Minibinder mutations against a hemerythrin-like protein

The binder covered a mostly helical surface of a hemerythrin-like domain-containing protein from Pseudomonadota, where acidic side chains and lysines surround valines and aromatic rings. The 77-residue minibinder met it with its second and third helices. All structures and binding outcomes here were computed, and none was measured.

Target: MAAAAKSSSAKSKSAKPRKATRRTGTRDPLAIRLLKQDHREVEKMFDEYEQLESDSEKQALFDKIALALKVHTRIEEEILYPESRGEVEDDLIDEAYVEHDGAKKLIAEIEAMKPGQEFYDAKVKVLGEYIKHHVKEEEQPGGFFAQAKKGDEDLEAMGERLKARKEELMTQMAGKAAH

Starting binder: NVEEKFKEFMEALEEYKDDKEVYDFLMIPLKNLESKYEKYGGSSEKMEKIIEKQFPIIIDLAFKLAKYVLKKRKKKQ

The two are predicted to dock like this:
Amino acid sequence: MAAAAKSSSAKSKSAKPRKATRRTGTRDPLAIRLLKQDHREVEKMFDEYEQLESDSEKQALFDKIALALKVHTRIEEEILYPESRGEVEDDLIDEAYVEHDGAKKLIAEIEAMKPGQEFYDAKVKVLGEYIKHHVKEEEQPGGFFAQAKKGDEDLEAMGERLKARKEELMTQMAGKAAH
Amino acid sequence: NVEEKFKEFMEALEEYKDDKEVYDFLMIPLKNLESKYEKYGGSSEKMEKIIEKQFPIIIDLAFKLAKYVLKKRKKKQ
């Protein structure tokens, strides 16, 4: 008689509310959704770049690509990566910083050039391949995002902070470029 | 395959060894790798292994860059 009462109450208290909450977002939590959307937007811009012939259009689109990447890498380095310590393998986090550093250097090299120079388009293509690899490492099964989702960090709350920081940085950096 | 891509990249470097501008441009991915070793190498065995994992990725980029440049140079001739 006593054994049946104990097992019923223990099971229903600890499991269902959390599982139901996570399952209402059958898609990824906000942090991951926002970062994946950034990845898709940048990938689309690299694809669009390959169709351009005008130097002025190439300059304008590359400036958008560079802004997007600078903001994206900064919110990851300020919020996602530090808060993923202990949840995501240190090797994946350290690799992500190294990949960000390589991309930032190449962005700076391209920014020091002008469209129409012999190797400009080739450098933009190399940057696109760097970013494609980095995106794959974060999104693949067992990768950064998969490990972050298995951890205890609150990816919805983090998503709100990432979103707010992204908007702030976009305003700051876009304002400076216009001046 | 990394080994095949490395061989083709090295062949492109040899083809343009006397064209400083092309040679220096083709070397950009390897210079990027070198700079990672300078910044992070020697900090720990773990960091050296992480940078070594970048090698096949950098070779893939170098290979694609060589193909792109060689195609563009043939088009100009």
């Amino acid at each position: 008689m006593a054994a049946a009462a104990k097992s019923s109450s223990a099971k229903s208290k600890s499991a269902k509310p959390r599982k139901a909450t996570r399952r209402t977002g059958t898609r990824d939590p906000l942090a991951i959704r926002l970062l994946k959307q950034d990845h898709r937007e940048v990938e689309k811009m690299f694809d669009e770049y390959e169709q351009l012939e005008s130097d002025s259009e190439k300059q304008a689109l590359f400036d958008k690509i560079a802004l997007a990447l600078k903001v994206h890498t900064r919110i990851e380095e300020e919020i996602l990566y530090p808060e993923s310590r202990g949840e995501v393998e240190d090797d994946l986090i350290d690799e992500a910083y190294v990949e960000h550093d390589g991309a930032k250097k190449l962005i700076a090299e391209i920014e020091a050039m002008k469209p129409g120079q012999e190797f400009y388009d080739a450098k933009v293509k190399v940057l696109g391949e760097y970013i494609k690899h980095h995106v794959k490492e974060e999104e693949q099964p067992g990768g950064f995002f998969a490990q972050a989702k298995k951890g205890d960090e609150d990816l919805e709350a983090m998503g709100e902070r990432l979103k707010a920081r992204k908007e702030e940085l976009m305003t700051q950096m876009a304002g400076k470029a216009a001046h | 395959n990394v080994e095949e891509k490395f061989k083709e990249f090295m062949e492109a470097l040899e083809e343009y060894k006397d064209d400083k501008e092309v040679y220096d441009f083709l070397m950009i991915p390897l210079k990027n790798l070198e700079s990672k070793y300078e910044k992070y190498g020697g900090s720990s065995e773990k960091m050296e292994k992480i940078i070594e994992k970048q090698f096949p990725i950098i070779i893939d980029l170098a290979f694609k860059l060589a193909k792109y440049v060689l195609k563009k140079r043939k088009k100009k001739q």

Every mutation was in the binder, and each trial was built on and compared with the best design so far.

After Gln54Leu + Tyr68Trp, predicted affinity was much lower. On helix 3, Gln54 had hydrogen-bonded to target Glu99, while Tyr68 lay against target Ala122 and Lys125. Leucine cannot make that bond and tryptophan needs more room, but the variant had no reliable placement, and neither mutation could be singled out.

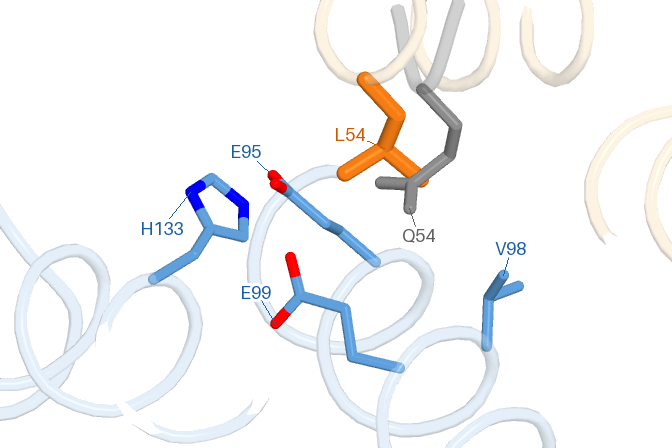
Gln54Leu near target Glu95, Val98, Glu99 and His133, with the old side chain gray, the new one orange and target residues blue. Dashes in these pictures mark polar contacts in a single prediction; the description keeps to bonds found in a majority of the models.

Leu61Ala left computed binding about level and was not kept. The helix 3 leucine had rested on target Glu129 and Tyr130, whereas alanine only grazed Tyr130. Binder Asn32 gained a backbone hydrogen bond to target Gly102, possibly offsetting the lost packing.

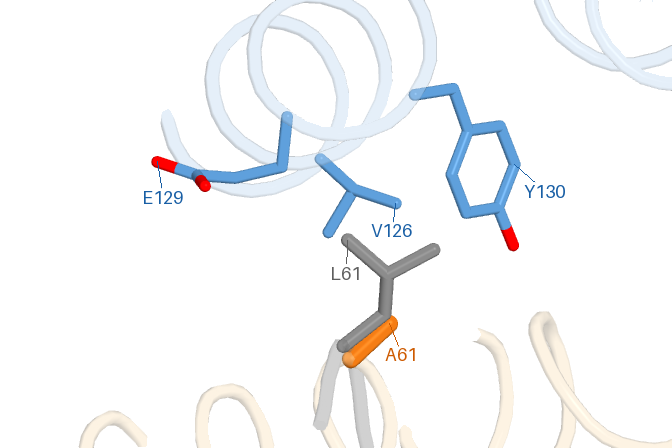
Leu61Ala near target Val126, Glu129 and Tyr130.

Asn32His was flagged for a large predicted affinity loss. Asn32, on helix 2, had hydrogen-bonded to target Tyr130, and the variant could not be placed with confidence. Histidine may have presented its polar atoms in an unsuitable geometry.

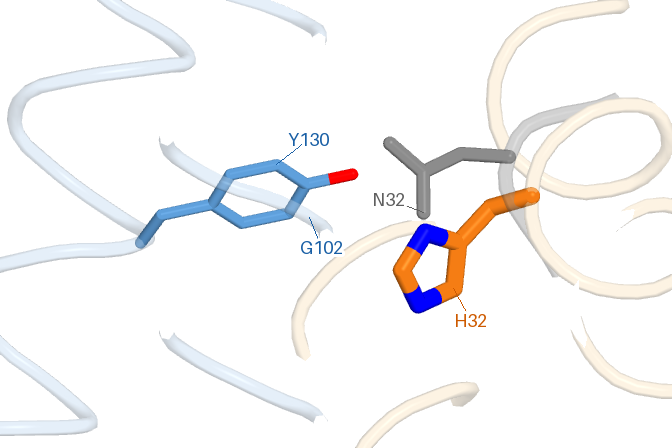
Asn32His laid onto the earlier design's pose, near target Gly102 and Tyr130.

With Ile58Lys, predicted affinity fell sharply. Ile58, on helix 3, had only brushed target Tyr130, so lost contact explained little. No dependable complex emerged, perhaps because a charge disturbed a sheltered spot or the binder's own packing.

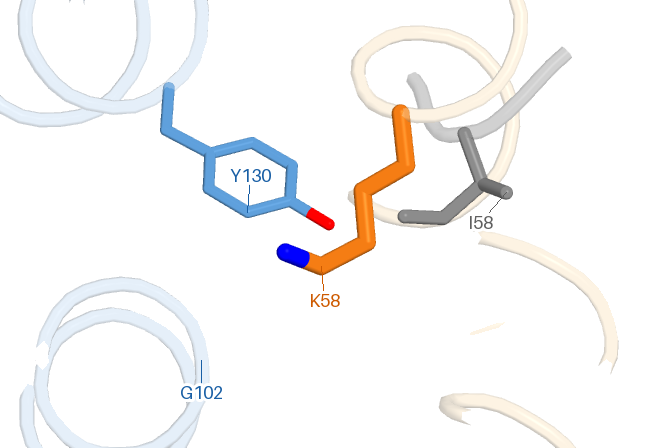
Ile58Lys laid onto the earlier design's pose, near target Gly102 and Tyr130.

Computed against the best design so far, Asn32Tyr + Tyr40Phe was flat for binding and was not kept. Tyr32 traded the hydrogen bond to target Tyr130 for packing on that ring and Gly102. Phe40, also on helix 2, held on to target Val98 and added Asp94. The extra packing may have balanced the lost bond.

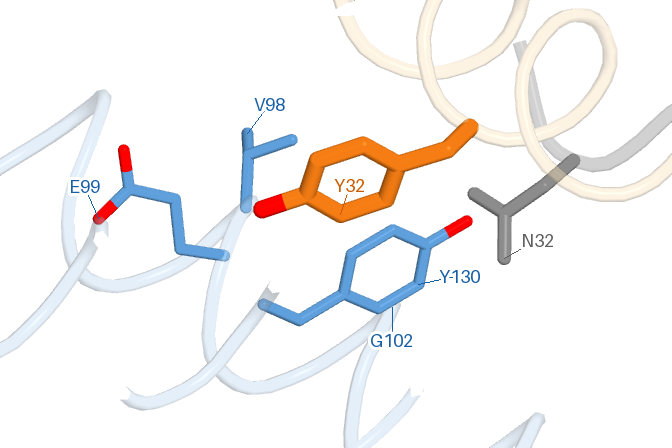
Asn32Tyr near target Val98, Glu99, Gly102 and Tyr130.

Lys31Arg registered a predicted affinity gain and was carried forward. Lys31, on helix 2, had no consistent target contact, and arginine only skimmed target Lys105. Elsewhere, binder Asn32 hydrogen-bonded to the backbone of target Gly102, and binder Lys39 packed against target Asp101. The benefit may have been indirect, since arginine's own contact did not explain it.

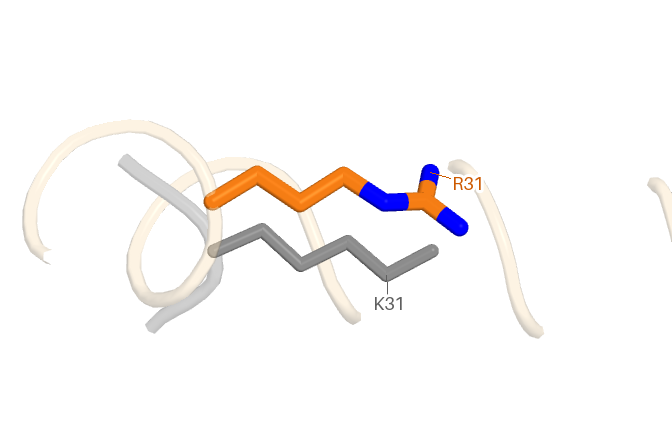
Lys31Arg, with no target residue close enough to be drawn.

After Phe25Ser + Tyr40Asn, modelled affinity was far lower. Phe25, on helix 2, had covered target Phe119, Ala122 and Lys123, while Tyr40 touched target Val98 and hydrogen-bonded to Asp101. The variant found no trustworthy pose, plausibly because two small polar residues could not replace the rings' surface.

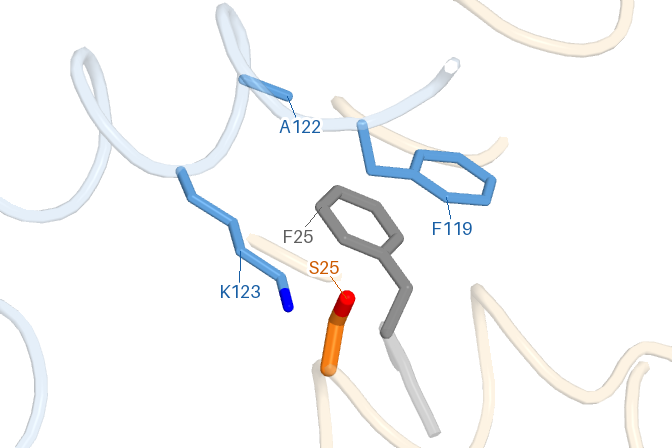
Phe25Ser laid onto the earlier design's pose, near target Phe119, Ala122 and Lys123.

Asn32Phe + Arg73Lys came out strongly negative for computed binding. Phenylalanine could not keep Asn32's hydrogen bond to target Gly102. Lysine retained the charge, though not the reach, of Arg73, which had formed a salt bridge from helix 3 to target Glu118. The pose was uncertain, and either change could have been responsible.

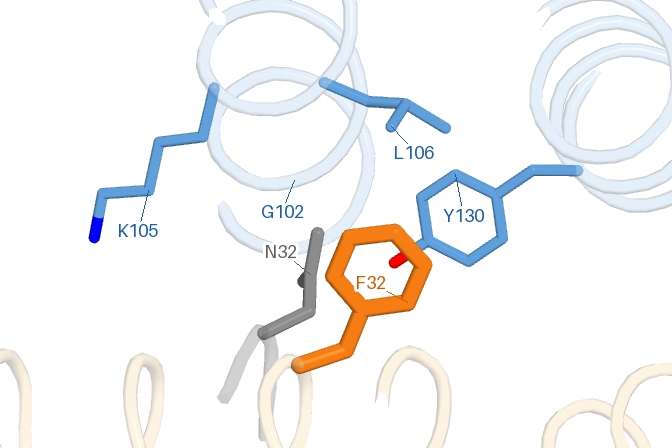
Asn32Phe near target Gly102, Lys105, Leu106 and Tyr130.

Gln54Asn + Leu65Ile drew a flag for a large predicted loss. Gln54 had packed on target Val98 and hydrogen-bonded to Glu99, but the shorter asparagine scarcely reached Glu95. Ile65, on helix 3, preserved leucine's contact with target Val126. Helix 2 also lost contacts with target Gly102, Lys105 and Lys123. Lost reach at position 54 was a plausible cause, though it was not isolated.

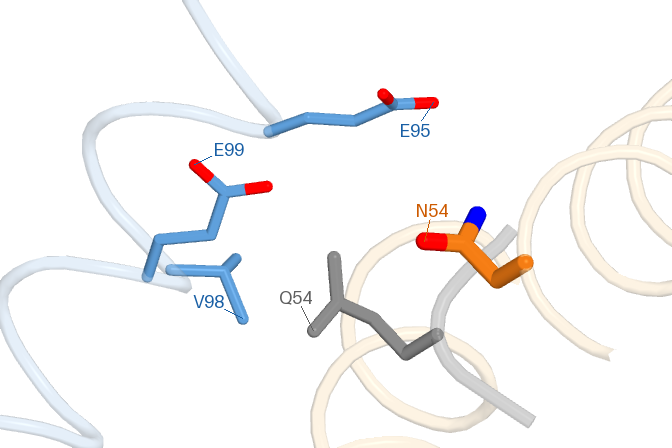
Gln54Asn near target Glu95, Val98 and Glu99.

Following Phe25Trp + Asn32Val, expected affinity dropped steeply. Tryptophan enlarged the ring that had sat on target Phe119, Ala122 and Lys123, and valine removed the amide bonded to target Gly102. Without a credible pose, crowding could not be distinguished from the missing bond.

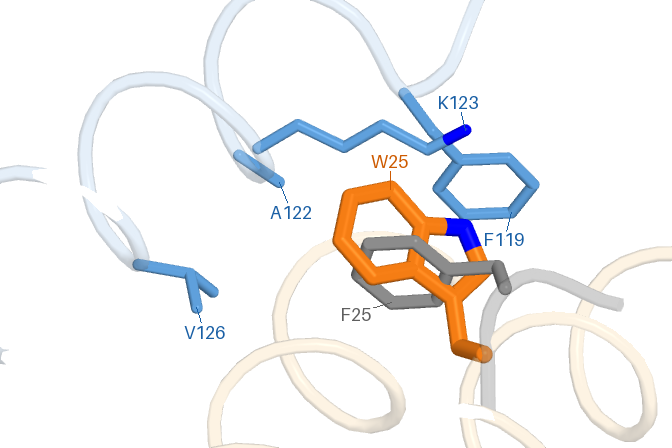
Phe25Trp laid onto the earlier design's pose, near target Phe119, Ala122, Lys123 and Val126.

Val22Phe + Asn32Tyr was computed to bind far less well. Phe22, on helix 2, touched target Phe119 as valine had. Tyr32 packed on target Gly102, Lys105 and Leu106, and hydrogen-bonded to Glu109 and the Leu106 backbone. Binder Leu65 gained target Lys125, while binder Ile57 lost target His133. These contacts did not explain the drop. Tyr32 had been tolerated earlier, so Phe22 or the changed background may have mattered.

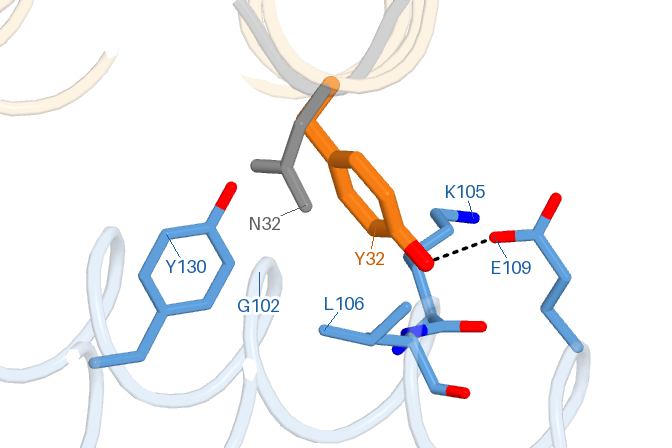
Asn32Tyr near target Gly102, Lys105, Leu106, Glu109 and Tyr130.

Ser35Val + Leu65Glu showed a predicted affinity gain, and both were carried forward. Val35, on helix 2, stayed against target Lys105, offering its aliphatic stem a more hydrophobic partner. Glu65 extended leucine's contact with target Val126 to Ala122 and Lys125, whose charge may have suited it. Binder Arg31 gained a salt bridge to target Glu109, and binder Phe25 reached target Val126. The gain came despite losses that included the hydrogen bond to target Gly102 and a salt bridge to target Glu129.

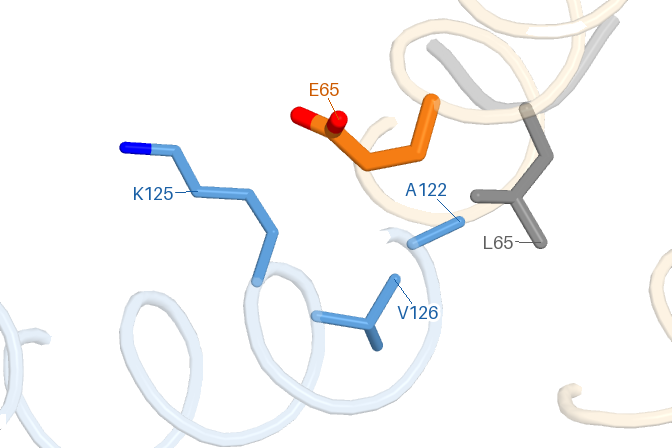
Leu65Glu near target Ala122, Lys125 and Val126.

After Asp24Gln + Phe25Met, predicted affinity was much weaker. Glutamine removed the charge behind Asp24's salt bridge to target Lys123. Flexible methionine replaced the ring spanning target Phe119, Ala122, Lys123 and Val126. Either could have loosened this end of helix 2, and no placement was convincing.

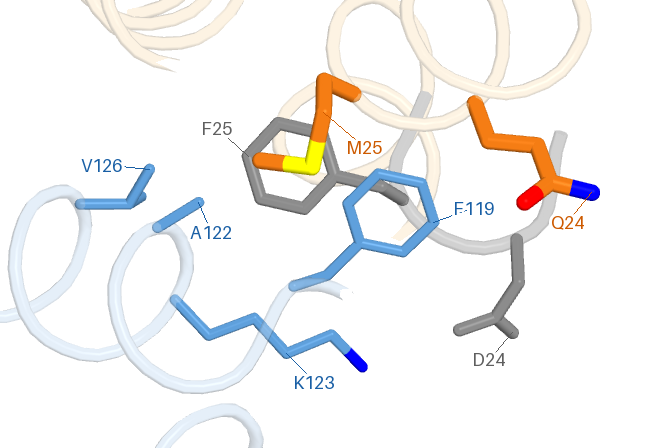
Phe25Met and Asp24Gln near target Phe119, Ala122, Lys123 and Val126.

Lys36Leu + Val69Tyr was positive for computed binding, and the pair was adopted. Leu36, on helix 2, kept lysine's contact with target Val98 and added Asp101, plausibly giving the valine a better nonpolar neighbor. Tyr69, on helix 3, retained packing on target Glu118 and Phe119 and added a hydrogen bond to Glu118. Binder Asn32 also regained its bond to target Gly102, although a few other contacts lapsed.

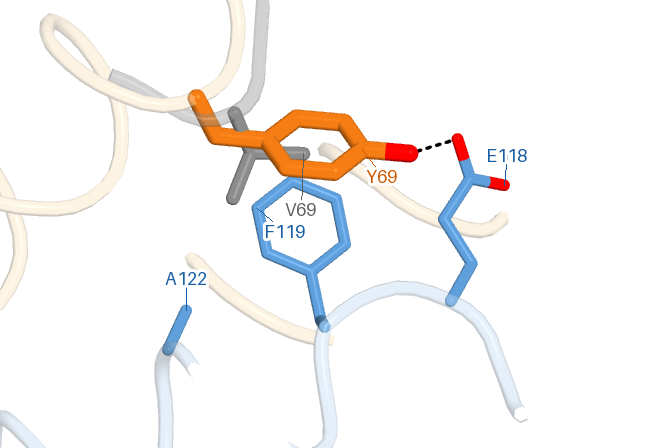
Val69Tyr near target Glu118, Phe119 and Ala122.

Glu21Thr + Ile50Leu was flagged as making little predicted difference and was not kept. On helix 2, threonine replaced a like-charge approach to target Glu118 with a hydrogen bond. On helix 3, leucine kept target Asp94 and Glu95 but lost Val98. The two effects may have cancelled.

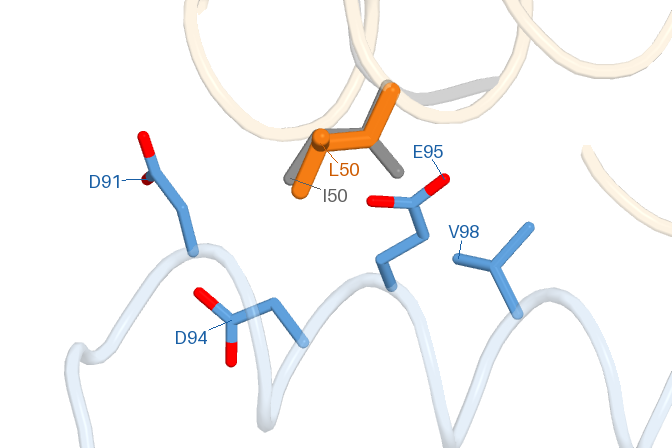
Ile50Leu near target Asp91, Asp94, Glu95 and Val98.

After Glu65Gln + Tyr69Val, predicted affinity was higher, and both were kept. Gln65 touched target Lys125 and Val126 and recovered Ala122. Restoring Val69 gave up the hydrogen bond to target Glu118 but preserved packing there and on Phe119. Binder Asp24 also lost its salt bridge to target Lys123. The contacts gave no clear reason for the gain, but suggested that neither bond was essential.

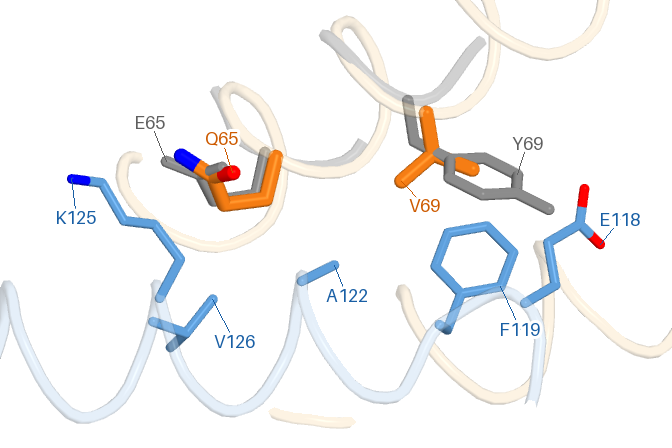
Glu65Gln and Tyr69Val near target Glu118, Phe119, Ala122, Lys125 and Val126.

Lys46Arg + Gln65Glu left computed binding essentially unchanged and was not adopted. Arg46, on helix 3, added a salt bridge to target Asp94 alongside the one to Asp91. Glu65 touched the same target residues as glutamine, Ala122, Lys125 and Val126, suggesting that charge there mattered little unless the mutations offset each other.

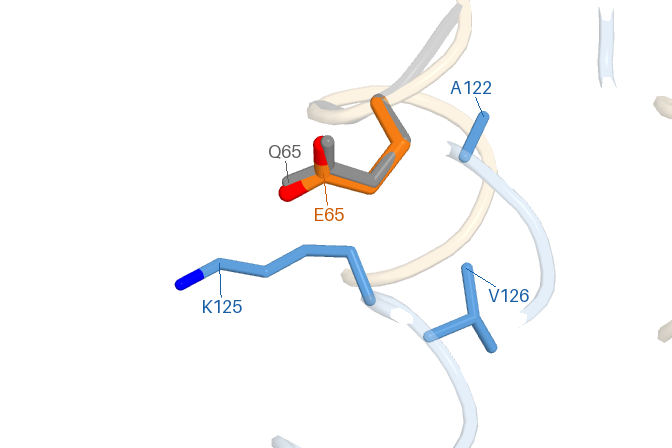
Gln65Glu near target Ala122, Lys125 and Val126.

The best design overall carried Lys31Arg + Ser35Val + Lys36Leu + Leu65Gln relative to the start. It had a confidently modelled interface and was predicted to bind far better than the starting binder.

Final binder: NVEEKFKEFMEALEEYKDDKEVYDFLMIPLRNLEVLYEKYGGSSEKMEKIIEKQFPIIIDLAFKQAKYVLKKRKKKQ

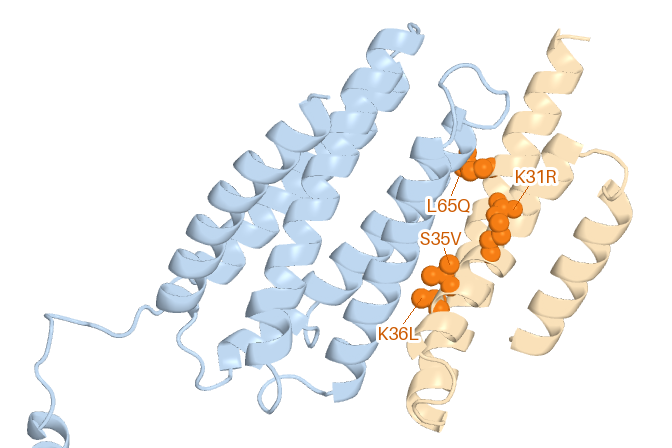
The whole final complex, with the target pale blue, the binder pale orange and side chains that differ from the start as orange spheres.

For this target, the predictions favored nonpolar packing bordered by complementary charges. Binder Phe25 covered target Phe119, Ala122, Lys123 and Val126, flanked on Phe119 by valines at binder positions 22 and 69. Binder Leu36, Tyr40 and Ile50 gathered around target Val98, with binder Val35 on target Lys105. The favored polar residues were Asn32 beside target Gly102, Gln54 reaching Val98 and Tyr130, and glutamine or glutamate at position 65. Binder Arg31, Lys39, Lys46, Lys53 and Arg73 met target Glu109, Asp101, Asp91, Glu95 and Glu118, respectively.

The predictions argued most directly against lysine at binder position 58 and histidine at 32. Every replacement of Phe25 or Gln54 also accompanied a large predicted loss, though always with a second mutation. Binder Leu61 tolerated trimming, and extra hydrogen bonds or salt bridges did not reliably improve computed binding.